# Designing a minibinder against an Acetobacter protein

The target is the beta-lactamase hydrolase-like protein phosphatase-like domain-containing protein from Acetobacter.

Target sequence: MKYQAIAPDFAVSAQITANDIPAIKDAGFKTIICNRPDGEEAGQPTAESIGAAAREAGLTFIAIPVASGAAPSSDVKIETQEVLNTLPGPYFAYCRSGNRSAQAWALATQG

Starting binder: SKEKLQKFLVRLVIRILKRQGKYKNDPNFEKWVVKEGEKQIEMIGEPIGITREKLLRLAYKIWDELQ

Backbone model:
Amino acid sequence: MKYQAIAPDFAVSAQITANDIPAIKDAGFKTIICNRPDGEEAGQPTAESIGAAAREAGLTFIAIPVASGAAPSSDVKIETQEVLNTLPGPYFAYCRSGNRSAQAWALATQG
Amino acid sequence: SKEKLQKFLVRLVIRILKRQGKYKNDPNFEKWVVKEGEKQIEMIGEPIGITREKLLRLAYKIWDELQ
Repeated sequence: MKYQAIAPDFAVSAQITANDIPAIKDAGFKTIICNRPDGEEAGQPTAESIGAAAREAGLTFIAIPVASGAAPSSDVKIETQEVLNTLPGPYFAYCRSGNRSAQAWALATQG
Repeated sequence: SKEKLQKFLVRLVIRILKRQGKYKNDPNFEKWVVKEGEKQIEMIGEPIGITREKLLRLAYKIWDELQ
């Protein structure tokens, strides 16, 4: 599977499936962040289904939806900051392409 | 710490409910808090250790702190 490390403890990725979970765990990630709202695309795995697979593998999972076509909101910023302060890293965030996940991280880590 | 994780859970639950238009003065508020809290506990997968009583108490306490 492919992902892009954008910080030492934070990586972004396009959409994943439950089958990707073992590789994410083996790469050392502890928390998966889903930034993609359910229902954006036919055949899209739900956040709940990915979360069930993540939990079964011993990973932490959280959904912070970011709507396509807009910058992440201040709620997304605060929620992402709380994840980084509370849930175990390293973090693996995904949406359709990874771009919204990267934007959420940038927003949460701006000074 | 379990206290920090429990407050994180409660804040998350409140933000989700607010986004759904589900507010604390509705008669269903406690049902929504419990249902969403149980869902988030399962998804997070860390041992959170919060009781239903504490979840509800923190939900009321924290509601006005979040915008």

All structures and effects on binding described here are predicted by computation, and none is measured in a laboratory.

## Binder helices 1 and 2 and their neighbouring loops

Round 1. What does I44E/E46I, in helix 2 and the loop after it, do to the starting binder?

Result: The modelled interface deteriorates, and the start is kept. An oily side chain and an acidic one trade places, but neither design docks reliably, so no contacts explain the loss.

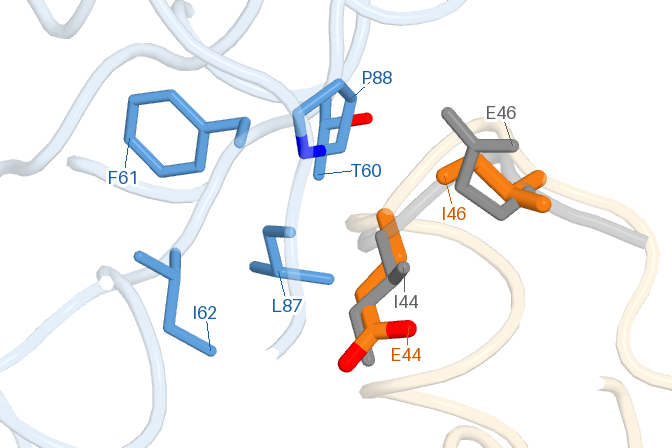
I44E/E46I near target Thr60, Phe61 and Pro88, with old side chains in gray, new ones in orange and target residues in blue. Each close-up shows one of several predicted models, with close polar atoms joined by dashes; a bond that most other predictions lack is treated as absent in the text.

Round 2. How does F8H, in helix 1, fare?

Result: The modelled interface deteriorates. Histidine is smaller and more polar than phenylalanine, and the binder's placement is uncertain with either ring.

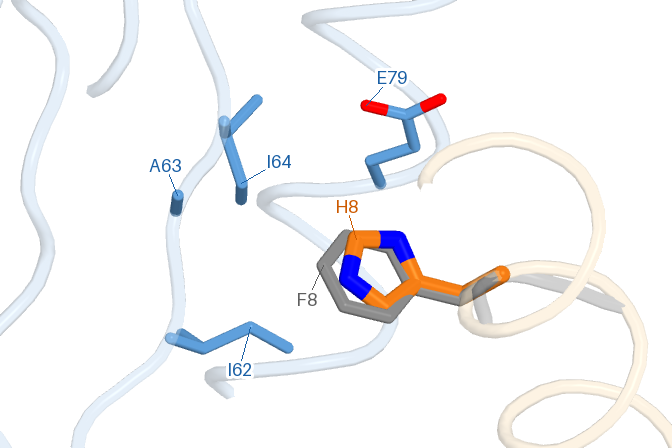
F8H near target Ile62, Ile64 and Glu79, with the old binder laid onto the new pose.

Round 3. What follows from M43L, in helix 2?

Result: The swap makes the modelled interface deteriorate. Leucine keeps methionine's hydrophobic character in a branched shape, but without a dependable pose the cause stays open.

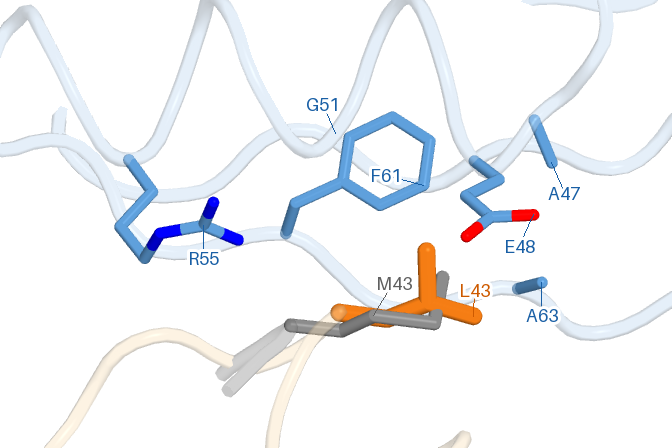
M43L near target Glu48, Gly51 and Phe61.

Round 4. What happens with F8I?

Result: Again the modelled interface deteriorates, leaving the start as the best design so far. Docking remains uncertain, though the loss suggests that hydrophobicity alone is not enough at binder position 8.

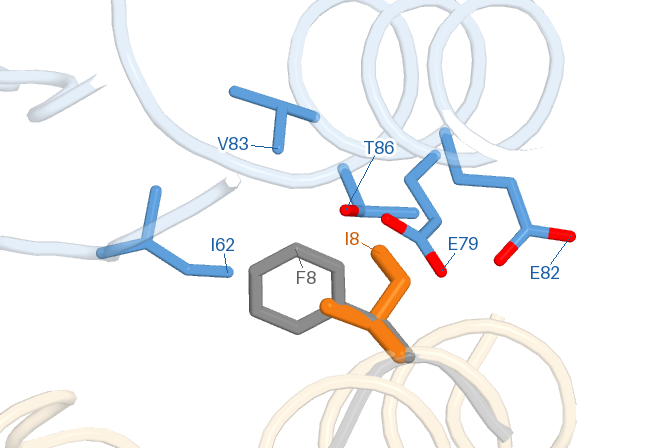
F8I near target Ile62, Val83 and Thr86, with the old binder laid onto the new pose.

Round 5. What does L12F, one turn along helix 1, do?

Result: The modelled interface improves greatly, and L12F is carried forward. The binder now settles into a clear pose, with Phe12 against target Ile62, Ile64 and Glu79. The broad ring probably covers this partly hydrophobic patch, between a target strand and helix, better than leucine can.

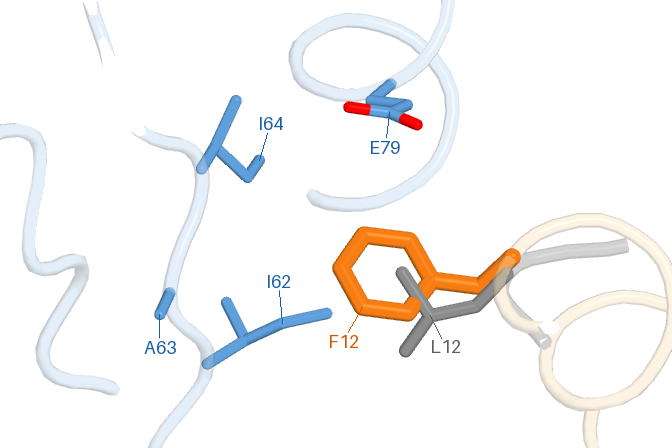
L12F beside target Ile62, Ile64 and Glu79.

Round 6. How does the loop swap Y23D compare with the best design so far?

Result: The modelled interface deteriorates sharply, and the swap is set aside. Neither tyrosine nor aspartate keeps a lasting contact with the target, so any effect may be indirect, through loop shape or charge.

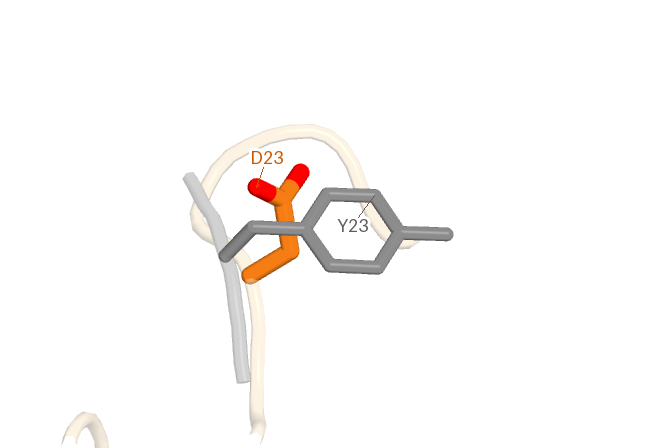
Y23D, with no target residue close enough to draw.

Round 7. What comes of F12Q/R15W, both in helix 1?

Result: The modelled interface deteriorates badly. Beforehand, binder Phe12 covers target Ile62, Ile64 and Glu79, while binder Arg15 lies against Glu79 and forms a salt bridge with target Glu82. Afterwards, no reliable pose remains. A polar glutamine facing two isoleucines is a plausible cause, but the arginine goes too, so the blame cannot be divided.

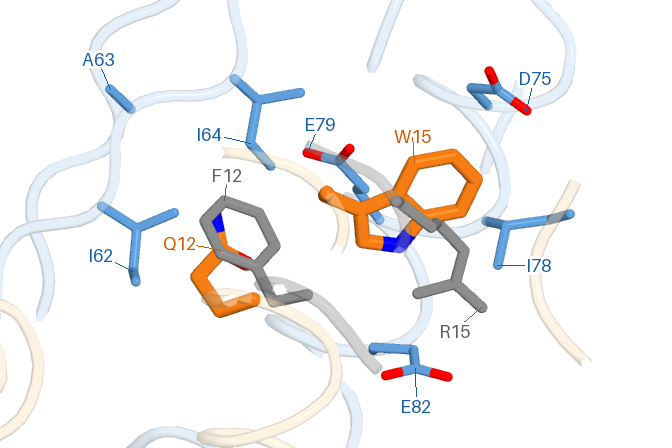
F12Q/R15W near target Ile62, Ile64, Glu79 and Glu82.

## Around target Arg55 and Thr60, and positions off the interface

Round 8. What happens with Y23D/E42Y, in the loop and helix 2?

Result: The modelled interface improves, and both swaps are kept. Binder Tyr42 gives up the salt bridge that Glu42 makes with target Arg55, but retains the packing and backbone hydrogen bond. Binder Met43 gains packing against target Glu48 and Gly51 and takes over from binder Ile44 in bonding backbone to backbone with target Phe61. Binder Arg11 stops packing against target Glu82, and binder Arg19 loses its salt bridge to target Asp75.

Since Y23D alone does harm, the comparison credits E42Y. An aromatic ring can lie well against arginine and may help seat the neighbouring methionine.

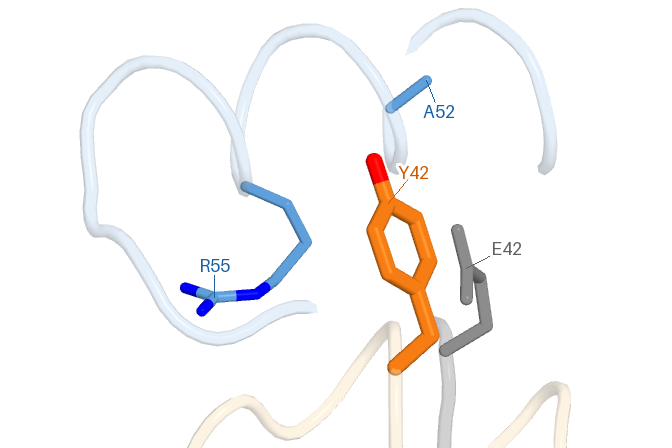
E42Y beside target Ala52 and Arg55.

Round 9. What is the effect of G37A/W63Y, in helices 2 and 3?

Result: The modelled interface is essentially unchanged, and the pair is not adopted. Neither position touches the target consistently, before or after, which fits the neutral outcome.

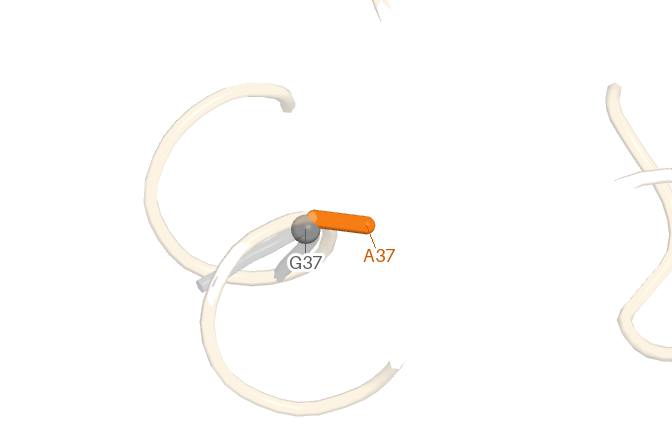
G37A, with no target residue close enough to draw.

Round 10. How does I44Y, in helix 2, fare?

Result: The modelled interface deteriorates steeply. Binder Ile44 rests against target Thr60 and makes a backbone hydrogen bond to it, whereas the tyrosine variant has no dependable placement. The larger ring may not fit so close to the target strand.

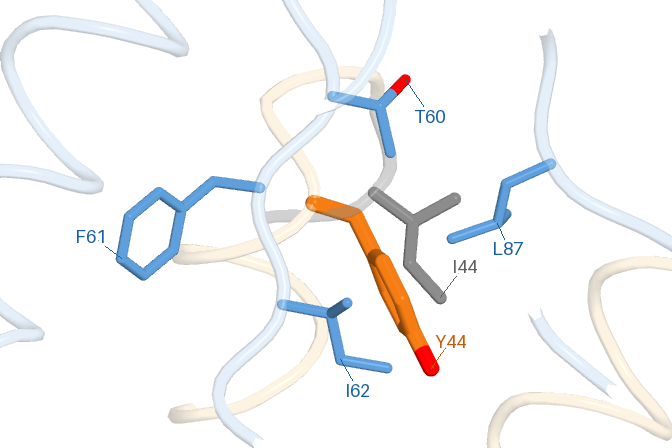
I44Y near target Thr60, Phe61, Ile62 and Leu87.

## The binder's arginines and the end of helix 2

Round 11. What does R15W do on its own?

Result: The modelled interface deteriorates. Both arginine and tryptophan lie against target Glu79, so that contact does not explain the difference. A positive side chain probably suits the acidic surroundings of target Glu79 and Glu82 better than a bulky neutral ring.

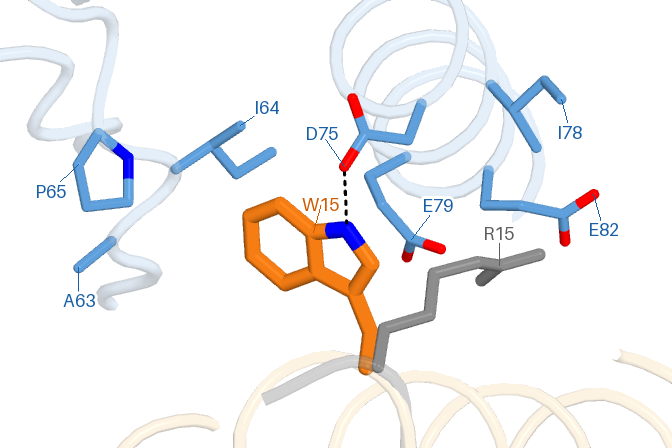
R15W near target Asp75, Glu79 and Glu82.

Round 12. What follows from M43T?

Result: The modelled interface deteriorates severely. Binder Met43 reaches target Glu48, Gly51 and Phe61 and bonds to the Phe61 backbone. Of these contacts, threonine keeps only the Phe61 packing, and binder Ile44 also stops packing against target Thr60.

New hydrogen bonds from binder Thr43 and Tyr42 to target Arg55 do not compensate, nor does packing of binder Arg11 against target Glu82. Short, branched threonine seems unable to span the surface that methionine covers.

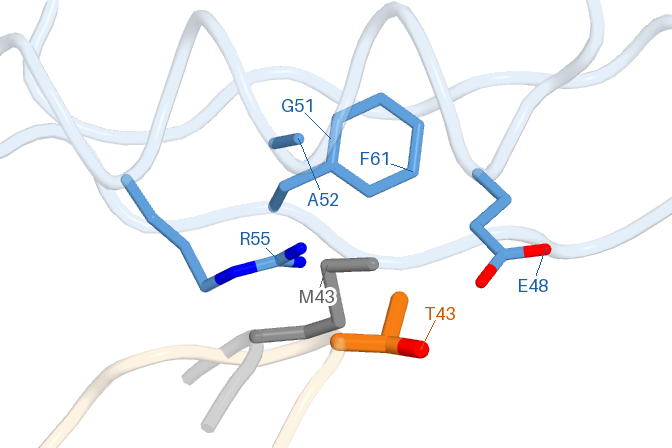
M43T among target Glu48, Gly51, Arg55 and Phe61.

Round 13. How does R11L, in helix 1, compare with the best design so far?

Result: With this swap the modelled interface deteriorates. Binder Arg11 forms a salt bridge with target Glu82, while leucine finds no lasting partner. Binder Arg19 gains contact with target Pro65, apparently too little to replace the charge pair.

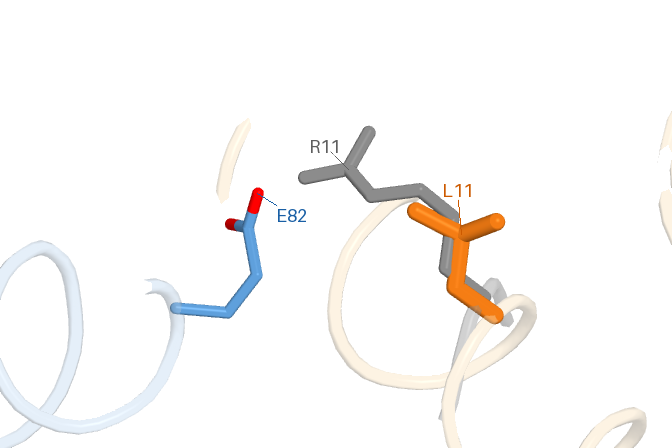
R11L beside target Glu82.

Round 14. What comes of G37A/Y42E, both in helix 2?

Result: The modelled interface deteriorates by a wide margin. Binder Glu42 still lies against target Arg55 and restores the salt bridge, but the backbone hydrogen bond goes, and binder Met43 loses target Glu48 and Gly51. Binder position 37 has no regular target contact either way. Read with rounds 8 and 9, this points to Y42E and suggests that packing matters more here than pairing charges.

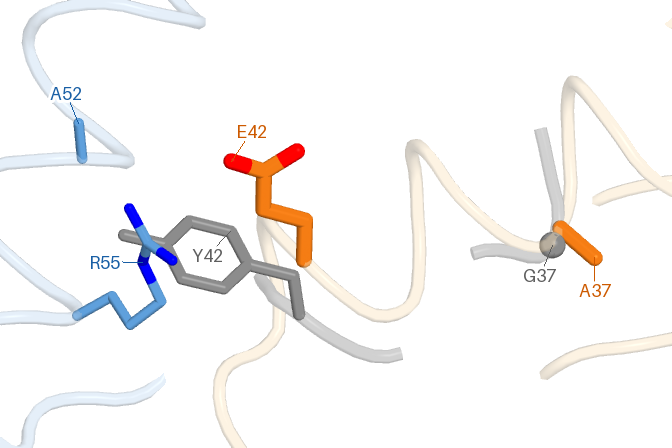
G37A/Y42E, with target Ala52 and Arg55.

Round 15. What happens with R11V?

Result: The modelled interface deteriorates, so the round 8 binder remains the best design so far. Valine only grazes target Glu82, where arginine makes a salt bridge. As with leucine, the likely cost is lost reach and positive charge.

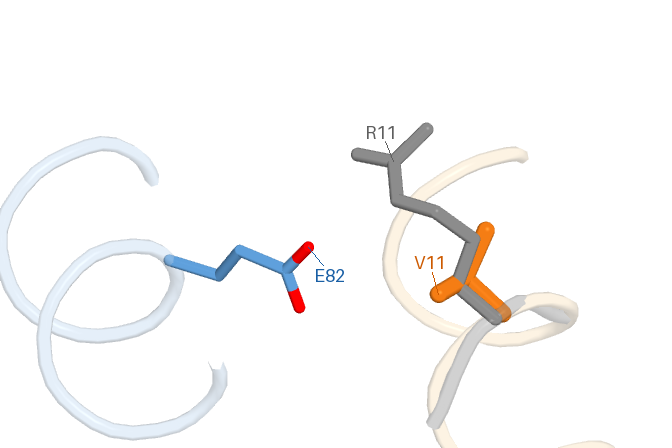
R11V beside target Glu82.

## The target's strand and the surface around Leu87

Round 16. What does G37A/E46L, in helix 2 and the following loop, do?

Result: The modelled interface improves, and both swaps are carried forward. Binder Glu46 rests against target Pro88, whereas Leu46 just brushes target Thr60, Leu87 and Pro88. Binder Ala37, like the glycine, has no lasting target contact.

These light contacts do not explain the gain. Leucine may suit the largely nonpolar surroundings better than a charge, and alanine may steady its helix, but neither swap is tested alone.

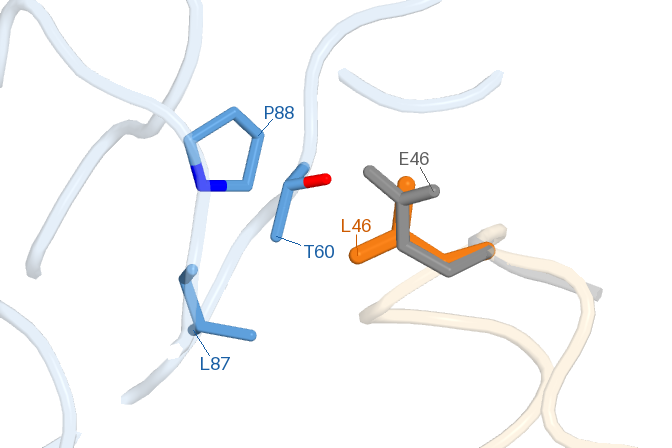
E46L near target Thr60, Leu87 and Pro88.

Round 17. How does R11L/I44N fare?

Result: The modelled interface deteriorates heavily. At binder position 11, both arginine and leucine now only skim target Glu82. Binder Asn44 lies against target Phe61, giving up the packing and hydrogen bond that isoleucine has with target Thr60. Binder Met43 loses target Gly51 and its backbone bond to Phe61.

A salt bridge from binder Arg19 to target Asp75 and packing of binder Tyr42 against target Glu48 do not make up for this. The shifted strand contacts implicate I44N, although R11L does harm alone in round 13 and may contribute.

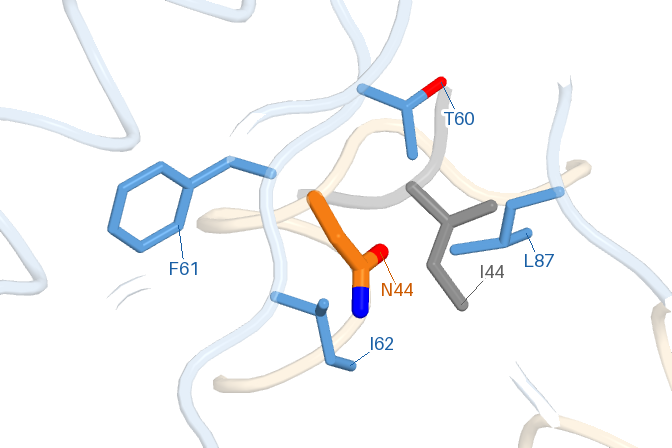
I44N near target Thr60, Phe61, Ile62 and Leu87.

Round 18. What is the effect of F8K/M43V, in helices 1 and 2?

Result: The modelled interface deteriorates drastically, and the binder no longer docks reliably. Beforehand, binder Phe8 nestles among target Ile62, Glu82, Val83, Thr86 and Leu87, and binder Met43 spans target Glu48, Gly51 and Phe61. Lysine would put a charge in a largely hydrophobic site, and valine lacks methionine's reach. Either or both could be responsible.

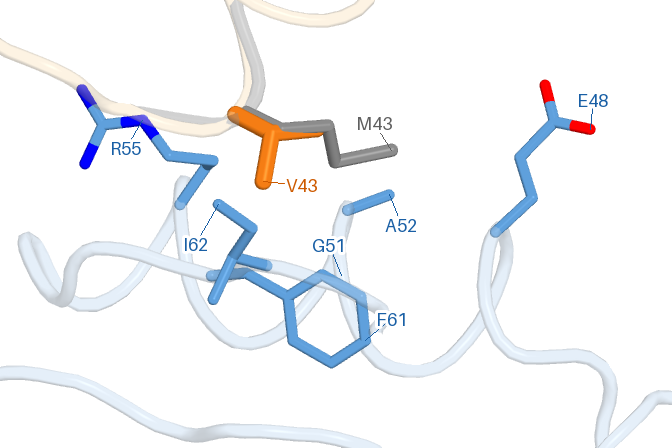
M43V near target Glu48, Gly51 and Phe61, with the variant laid onto the earlier design's pose.

## The interface as a whole

The best design overall comes from round 16 and carries L12F/Y23D/G37A/E42Y/E46L. Its modelled interface improves greatly on the start and is predicted with confidence.

Final binder: SKEKLQKFLVRFVIRILKRQGKDKNDPNFEKWVVKEAEKQIYMIGLPIGITREKLLRLAYKIWDELQ

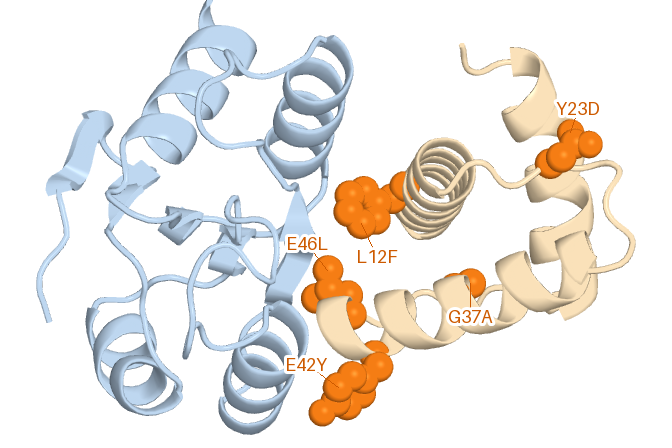
The whole final complex, with the target in pale blue, the binder in pale orange and side chains that differ from the start as orange spheres.

On binder helix 1, the predictions favor two aromatic rings between the target's strand and helix. Phe8 sits in the site formed around target Ile62, Val83 and Leu87, and Phe12 covers target Ile62 and Ile64. Long, positive side chains flank them: binder Arg15 pairs with target Glu82, binder Arg19 pairs with target Glu79, and binder Lys4 bonds to the backbone of target Asn85 while resting against Thr86. Arginine is also preferred at binder position 11, although its final contact is slight.

On binder helix 2, the predictions favor aromatic Tyr42 against target Arg55, long and flexible Met43 across target Glu48, Gly51 and Phe61, and compact, hydrophobic Ile44 against target Thr60. All three also make backbone hydrogen bonds. Binder Ala37 and Leu46 are favored only as a pair, and Asp23 is carried along with no sign of a benefit of its own.

The predictions argue against replacing either binder phenylalanine with a polar or aliphatic residue, trading Arg11 or Arg15 for a hydrophobic one, putting a branched side chain at position 43, or placing a bulky or polar one at 44. They also disfavor glutamate at 42, despite its salt bridge, probably because the neighbouring methionine packs better beside tyrosine.